# An antibody Fv against a Bacteroidota DUF4440 protein

The target, a DUF4440 domain-containing protein from Bacteroidota: MYTKTILLAIVALSSMLTTRTLAQGKEQAAVAQAVQQLKQLMIDPDKAKLESLASDDLSYGHSTGKIEDKKAFVEALTSGSSDFKTIDLTEETITVVDNTAMVRHKLMAETANDGKPGQAKLAVLLVWVKQKGNWKLLARQAVKI

The starting antibody Fv: VH: QVQLQHSGGGLEQPGGSLRISCAASGFTLSTGYMSWVRQAPGKGLQWVSTIRLSRNAIHYADSVRGRFTVSRDTSKNMVYLQMNSLRVEDTALYYCVKGNFYLDFWGQGTLVTVSS VL: DIQMTQSPATLSVSPGETVTLSCRASQSVSKLLAWYRHKAGQAPMILVSGATTRASGAPARFSGSGYGTEFTLTITSLQSEDFAVYYCLQLYSYPLTFGQGTKVEVK

A model of the two together, with the target as the first chain:
Amino acid sequence: MYTKTILLAIVALSSMLTTRTLAQGKEQAAVAQAVQQLKQLMIDPDKAKLESLASDDLSYGHSTGKIEDKKAFVEALTSGSSDFKTIDLTEETITVVDNTAMVRHKLMAETANDGKPGQAKLAVLLVWVKQKGNWKLLARQAVKI
Amino acid sequence: QVQLQHSGGGLEQPGGSLRISCAASGFTLSTGYMSWVRQAPGKGLQWVSTIRLSRNAIHYADSVRGRFTVSRDTSKNMVYLQMNSLRVEDTALYYCVKGNFYLDFWGQGTLVTVSS
Amino acid sequence: DIQMTQSPATLSVSPGETVTLSCRASQSVSKLLAWYRHKAGQAPMILVSGATTRASGAPARFSGSGYGTEFTLTITSLQSEDFAVYYCLQLYSYPLTFGQGTKVEVK
């Protein structure tokens, strides 16, 4: 009696954990794809695509301590005051908790801010939220390394 | 698969004009870079021009600035090099090149000959 | 303008040998350097980007190293298709500039 009840509970729990693991993997892949889209838009900006990828509540923190909202973030990229020639992302981790994702990675870039050659080496935190089935960038903070 | 097909080469006189073309397939002319690189007979590779597609930013070598103009037609997926005030030293095999930043994918080139 | 100087100008070697080609920039170009192989009658082929990253489709016998002003391309176990001219290119600043080339020829 008790042995059959314990076995059924173990099987049910195992099935629920497997289903949650598959759903977690799907969401991690979707967030990873959104990160790659952000990288491409930082190199080759498109106003409409940037506005679609960013949350209206975006808080974008630079390594200098400067904070941009969504409008300022999009304008900085489209105007070239923030301009990335290349971006290399390494050491990436993605954690999904419900409708929120945290991404950490190292960012190395060759830049041309306002046409002036430069380089960036940053540790980055990204926070993503799932809104209406789409992952949107909610926050970013970088520090120099 | 990225492919670049050249057209429009030929023979021209000094002071003349010629337009050479590069048809792109396997990508759209919206991101990355398109470059022109040439090689004169018996010489090495020489950079001519680059357009950064997302910003429509165009740069020219000093030897061609003011005489050559890069343009594109996104509806036809074409890049053009308009060559005016041609000189004998412009004689070369001209390559169009596509890349994300580096010069990654090269066309087979088109020959431009400038002689009297 | 950044001048790129390649050495040697010509290298006579046998198939199967290992060779190292040098490229020097007149000022720092960071890692923004690429290597090309140019066989007669064919378009140039990228071998290395970012000074050290072997390009997709480039054979494993090619490797690049360097940063700033000094760069090398190493070719292990030369094959028949490797007898060609090799160019370095800096992409740090406009105008983009190639080295004058190193011709690798059969001994």
């Amino acid at each position: 009696m008790y042995t059959k009840t314990i076995l059924l509970a173990i099987v049910a729990l195992s099935s629920m954990l497997t289903t949650r693991t598959l759903a977690q993997g799907k969401e991690q892949a979707a967030v990873a794809q959104a990160v790659q889209q952000l990288k491409q838009l930082m190199i080759d900006p498109d106003k409409a695509k940037l506005e679609s990828l960013a949350s209206d509540d975006l808080s974008y923190g630079h390594s200098t301590g400067k904070i941009e909202d969504k409008k300022a973030f999009v304008e900085a990229l489209t105007s070239g005051s923030s301009d990335f020639k290349t971006i290399d992302l390494t050491e990436e981790t993605i954690t999904v908790v419900d409708n929120t994702a945290m991404v950490r990675h190292k960012l190395m870039a060759e830049t041309a801010n306002d046409g002036k050659p430069g380089q960036a080496k940053l540790a980055v935190l990204l926070v993503w939220v799932k809104q209406k089935g789409n992952w949107k960038l909610l926050a970013r903070q970088a520090v120099k390394i | 698969q990225v492919q670049l097909q050249h057209s429009g080469g030929g023979l021209e006189q000094p002071g003349g004009s010629l337009r050479i073309s590069c048809a792109a397939s396997g990508f759209t002319l919206s991101t990355g870079y398109m470059s022109w690189v040439r090689q004169a007979p018996g010489k090495g590779l020489q950079w001519v021009s680059t357009i950064r597609l997302s910003r429509n930013a165009i740069h020219y070598a000093d030897s061609v600035r003011g005489r050559f103009t890069v343009s594109r037609d996104t509806s036809k997926n074409m890049v053009y090099l308009q060559m005016n005030s041609l000189r004998v030293e412009d004689t070369a095999l001209y390559y169009c090149v596509k890349g994300n930043f580096y010069l990654d994918f090269w066309g087979q080139g088109t020959l431009v000959t400038v002689s009297s | 303008d950044i001048q790129m100087t390649q050495s040697p100008a010509t290298l006579s070697v046998s198939p199967g040998e290992t060779v190292t080609l040098s490229c020097r920039a007149s000022q720092s170009v960071s890692k923004l350097l690429a290597w090309y192989r140019h066989k007669a009658g064919q378009a140039p082929m990228i071998l290395v980007s970012g000074a050290t990253t072997r390009a997709s489709g480039a054979p494993a016998r090619f490797s690049g190293s360097g940063y700033g002003t000094e760069f090398t391309l190493t070719i292990t176990s030369l094959q028949s298709e490797d007898f060609a001219v090799y160019y370095c290119l800096q992409l740090y600043s406009y105008p983009l500039t190639f080295g004058q080339g190193t011709k690798v020829e059969v001994k």

Numbering runs sequentially along each chain, with no antibody scheme applied. Every structure and every effect described here is computed, not measured.

The site is rich in acidic side chains. In the starting model, the heavy chain addresses target D44 and its neighbours I43 and P45, along with D83 and the backbone of helical L77 and T78. The light chain meets target D88 and E110, both on strands, and P117 in a loop. Both chains reach target K85. Each trial makes a mutation in the template, the best design so far, and is judged against it.

## CDR-H3

Heavy-chain N100Y is predicted to leave the binder holding the target more tightly. Neither the asparagine nor the tyrosine makes a steady contact with the target, so the contacts do not explain the gain. The ring might help settle the loop, but that is conjecture. Y100 goes into the template.

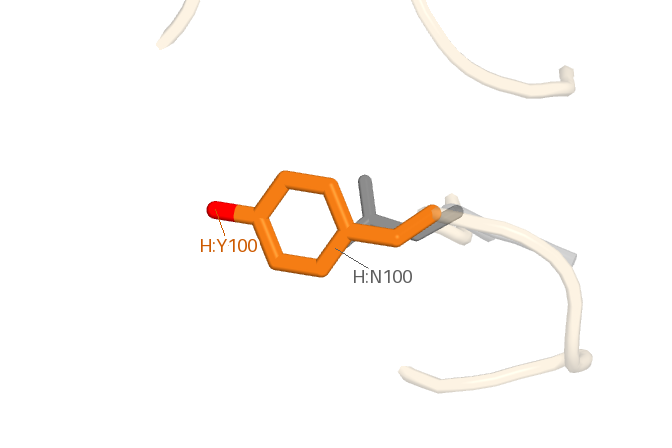
Heavy-chain N100Y, with no target residue near enough to draw; close-ups show the old side chain in gray, the new one in orange and target residues in blue. Throughout, dashed lines are the polar contacts of just the one model drawn; some don't hold up in repeat predictions, and the text doesn't count them.

## The contacts with target D44, D88 and E110

The next trial is heavy-chain S54H, in CDR-H2, and predicted affinity falls far below the template's. The serine packs against target D44 and hydrogen-bonds to it, a good use of a small hydroxyl beside a carboxylate. With histidine there is no reliable pose to inspect, though I suspect the ring is too bulky for such a close approach.

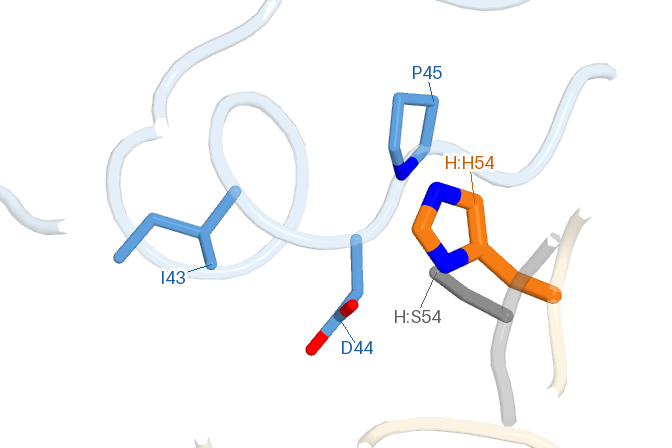
Heavy-chain S54H with target I43, D44 and P45.

The thing to know about light-chain K31W is that it greatly weakens the modelled interaction. In the template, this CDR-L1 lysine forms a salt bridge with target D88 and lies against E110. Tryptophan offers these acids a large neutral ring in place of a positive charge, presumably a poor exchange, and the complex can no longer be placed with confidence.

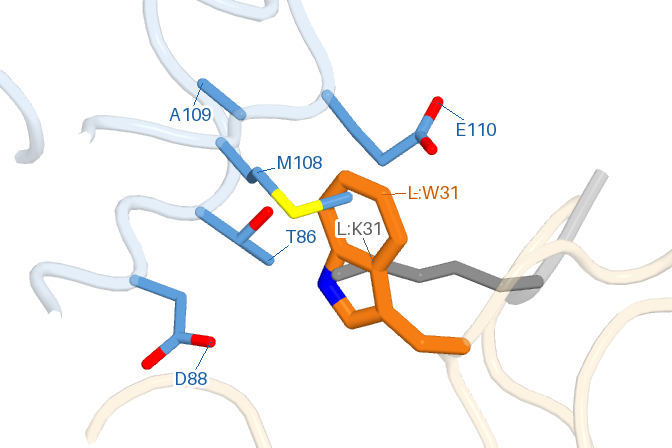
Light-chain K31W with target T86, D88, M108, A109 and E110.

Predicted binding with heavy-chain S54R worsens sharply. The arginine looks well occupied: it packs on target D44 and P45, hydrogen-bonds to the P45 backbone and makes a salt bridge with D46. But the serine's hydrogen bond to D44 is gone, and light-chain K31 no longer rests on target E110. Taking this with the histidine, I infer that the position needs a small side chain bonded to D44, and a new salt bridge does not compensate.

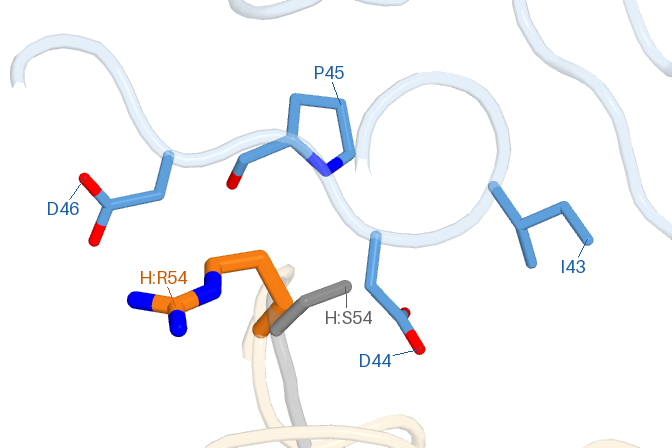
Heavy-chain S54R with target I43, D44, P45 and D46.

With light-chain K31S, the computed hold on the target loosens drastically, and no dependable pose emerges. Serine is uncharged and probably too short to reach target D88 as lysine does. Since a small replacement and a large one both fare badly, the missing lysine is a better explanation than crowding alone.

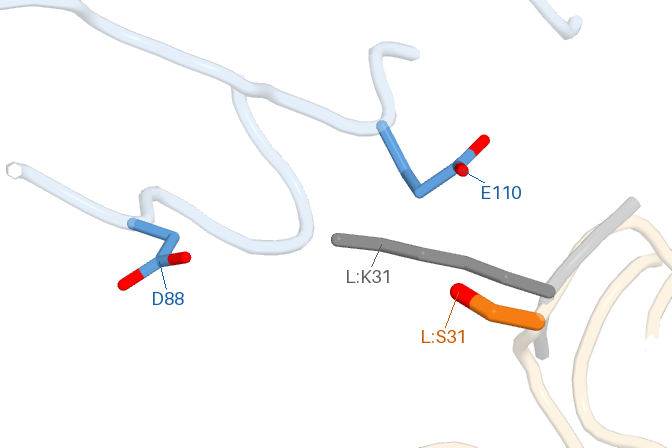
Light-chain K31S with target D88 and E110.

The heavy-chain G32F variant is expected to bind far less avidly than the template. This CDR-H1 glycine hydrogen-bonds to target D44 through its backbone, and having no side chain may be what lets it get so close. Phenylalanine could obstruct that approach or distort the loop; the variant's pose is too uncertain to tell.

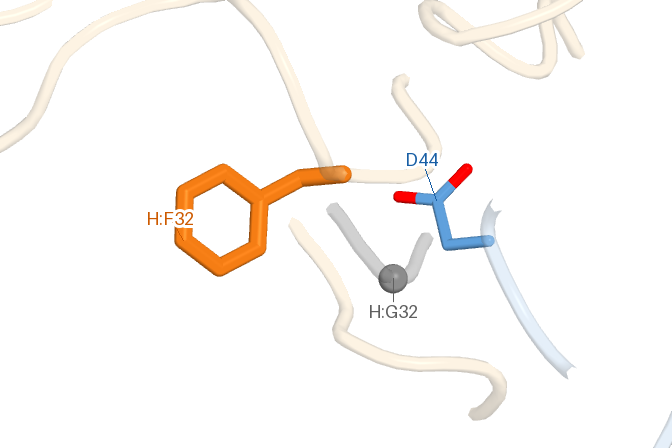
Heavy-chain G32F with target D44.

Light-chain S30E leaves the binder with a much weaker predicted grip. The serine, in CDR-L1, hydrogen-bonds to target E110. Glutamate would bring one carboxylate up to another, so repulsion is the natural suspect, although there is no trustworthy pose in which to check.

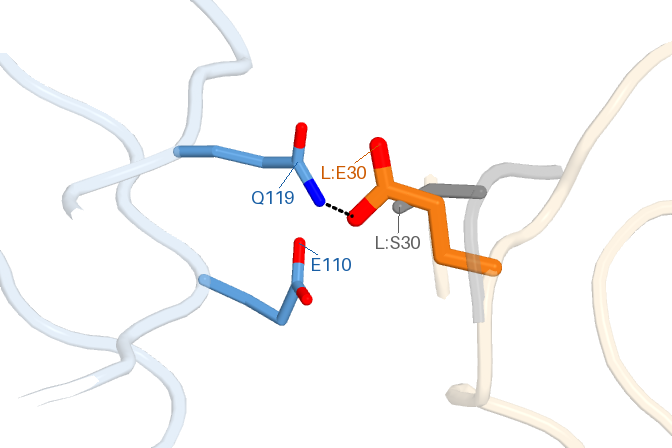
Light-chain S30E with target E110 and Q119.

For heavy-chain G32R, expected affinity drops steeply from the template's, and the binding geometry is unresolved. An arginine might seem a natural partner for target D44, but the existing bond comes from the glycine's backbone. With aromatic and basic replacements both costly, the likely lesson is that this position has little tolerance for a large side chain.

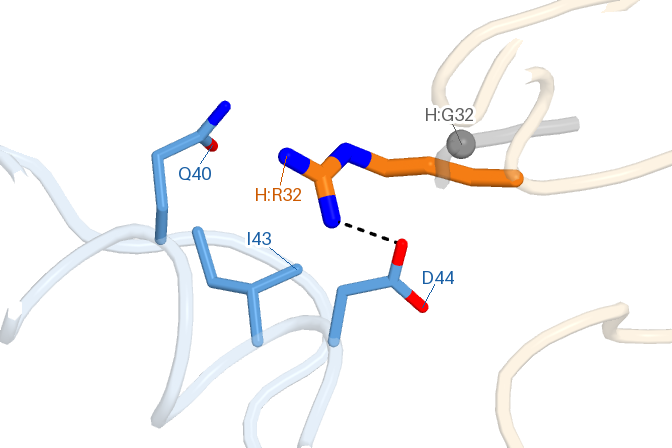
Heavy-chain G32R with target Q40, I43 and D44.

Light-chain S30D greatly weakens the predicted interaction. Aspartate is closer to serine in length than glutamate is, yet it too yields no convincing pose. Shortening the acid evidently does not help, which fits the idea that negative charge is unwelcome where the serine meets target E110.

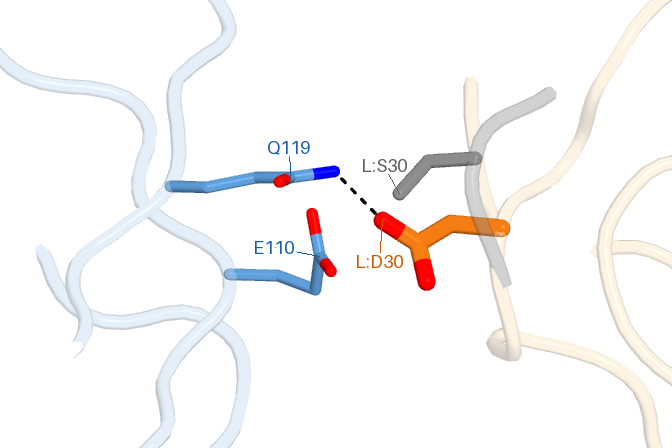
Light-chain S30D with target E110 and Q119.

Modelled binding with light-chain S30R worsens, though less severely than with either acid. Arginine replaces the hydrogen bond to target E110 with a salt bridge and packs against Q119. Those contacts look favorable and do not account for the loss. Perhaps a compact hydroxyl simply fits better than a long, flexible cation; in any case, the template keeps its serine.

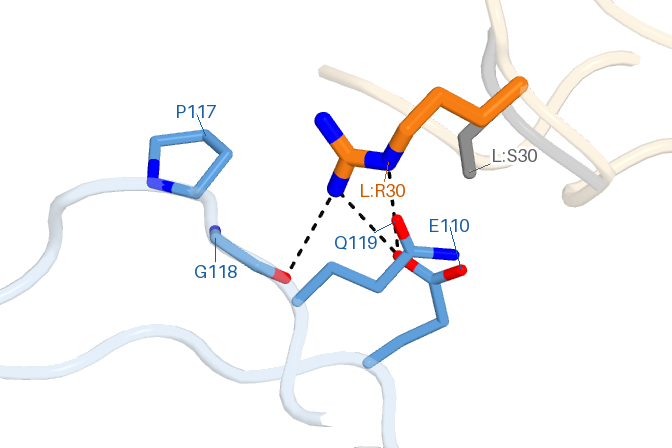
Light-chain S30R with target E110, P117, G118 and Q119.

## Around target D83 and K85

With heavy-chain F101L, the predicted hold on the target tightens. The CDR-H3 phenylalanine lies across target K85 and T86, whereas leucine packs only on K85. Meanwhile heavy-chain R55 gives up its hydrogen bond to the target T78 backbone, gains one to the S82 backbone, and packs against G80 and D83. The smaller hydrophobe may suit the aliphatic stem of K85 while letting the heavy chain seat differently. L101 joins Y100 in the template.

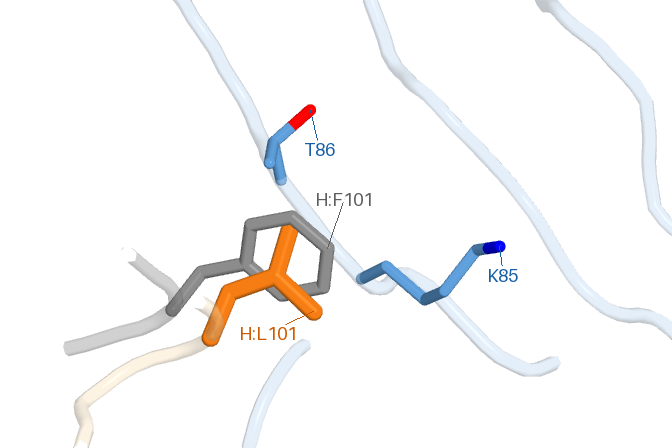
Heavy-chain F101L with target K85 and T86.

The heavy-chain R52K variant is predicted to bind more avidly than the template. In CDR-H2, lysine keeps the arginine's salt bridge with target D83 and its hydrogen bond to the I43 backbone, but drops the one to the F84 backbone. Heavy-chain R55 now packs on target T78, losing its packing on D83 and its bonds to the L77 and S82 backbones. Across the interface, light-chain S30 and the light-chain framework residue Y67 gain hydrogen bonds to target Q119.

My reading is that the more compact cation preserves the charge pairing while allowing the Fv to settle better as a whole. K52 is carried forward.

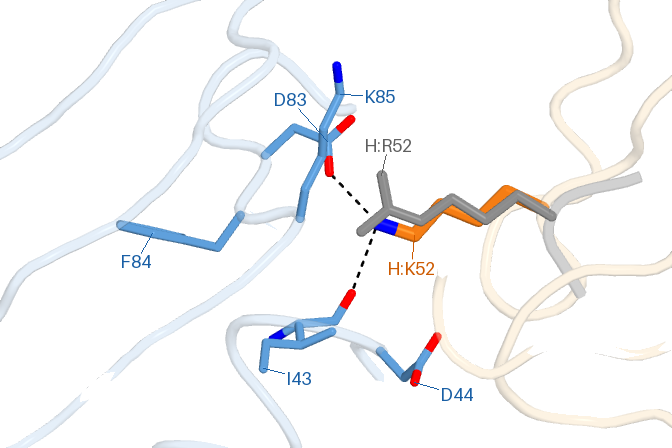
Heavy-chain R52K with target I43, D44, D83, F84 and K85.

## The side chains facing target D88 and D83

Light-chain K31M is expected to leave the binder attached less tightly. Methionine, which resembles lysine in shape but has no charge, still packs on target E110 and loses the salt bridge to D88. That points to the charge as important. The penalty is milder than with tryptophan or serine, suggesting that a long, slender side chain also counts for something.

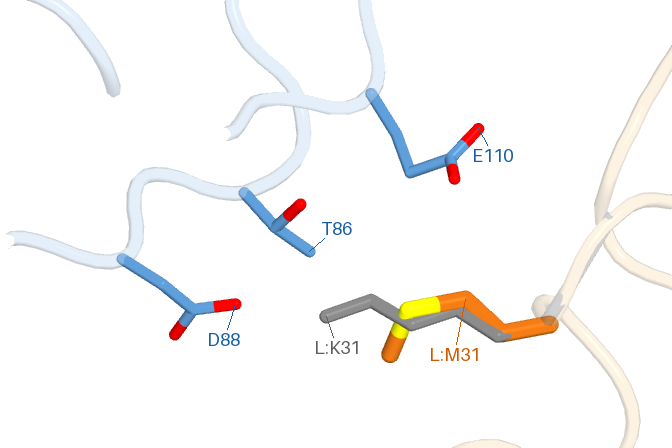
Light-chain K31M with target T86, D88 and E110.

With heavy-chain R55K, computed affinity decreases relative to the template. This CDR-H2 arginine packs on target P45, T78 and G80 and forms a salt bridge with D83. Lysine keeps the bridge and the P45 contact and adds a hydrogen bond to the L77 backbone, but no longer lies against T78 or G80. The broad, flat guanidinium group seems to supply packing that lysine cannot, so R55 stays.

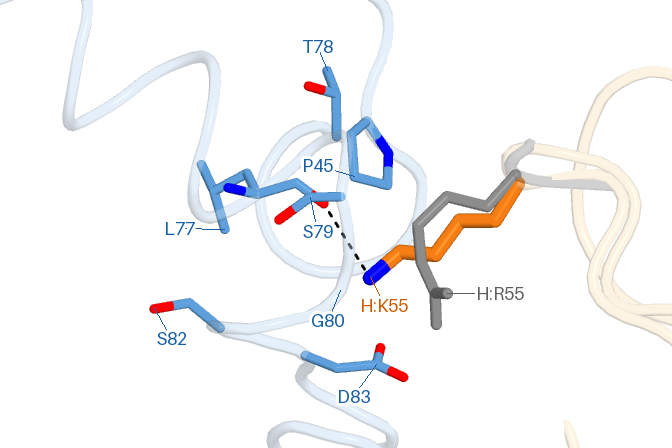
Heavy-chain R55K with target P45, L77, T78, S79, G80, S82 and D83.

## The assembled interface

The best design carries heavy-chain R52K/N100Y/F101L and an unchanged light chain. It is predicted to bind far better than the starting Fv, with a confidently modelled interface.

Its sequence: VH: QVQLQHSGGGLEQPGGSLRISCAASGFTLSTGYMSWVRQAPGKGLQWVSTIKLSRNAIHYADSVRGRFTVSRDTSKNMVYLQMNSLRVEDTALYYCVKGYLYLDFWGQGTLVTVSS VL: DIQMTQSPATLSVSPGETVTLSCRASQSVSKLLAWYRHKAGQAPMILVSGATTRASGAPARFSGSGYGTEFTLTITSLQSEDFAVYYCLQLYSYPLTFGQGTKVEVK

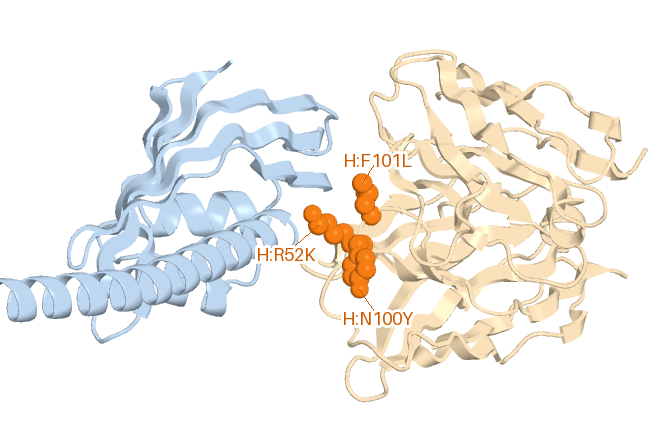
The whole final complex, with the target in pale blue, the binder in pale orange and the side chains that differ from the start as orange spheres.

## What this target wants

The predictions favor small residues against target D44: glycine at heavy-chain 32, bonding through its backbone, and serine at heavy-chain 54. They favor cations at D83 and D88, each suited to its position: lysine at heavy-chain 52, arginine at heavy-chain 55, where packing also appears to matter, and lysine at light-chain 31. Serine at light-chain 30 serves target E110 and Q119. In CDR-H3, they prefer leucine to phenylalanine at heavy-chain 101, against target K85, and tyrosine to asparagine at heavy-chain 100, despite its lack of steady contact.

They argue against bulk beside target D44, acids facing E110, and removing the positive charge opposite D88. Acidic as this site is, swapping a small residue for arginine is predicted to hurt wherever it is tried, even when it creates a salt bridge.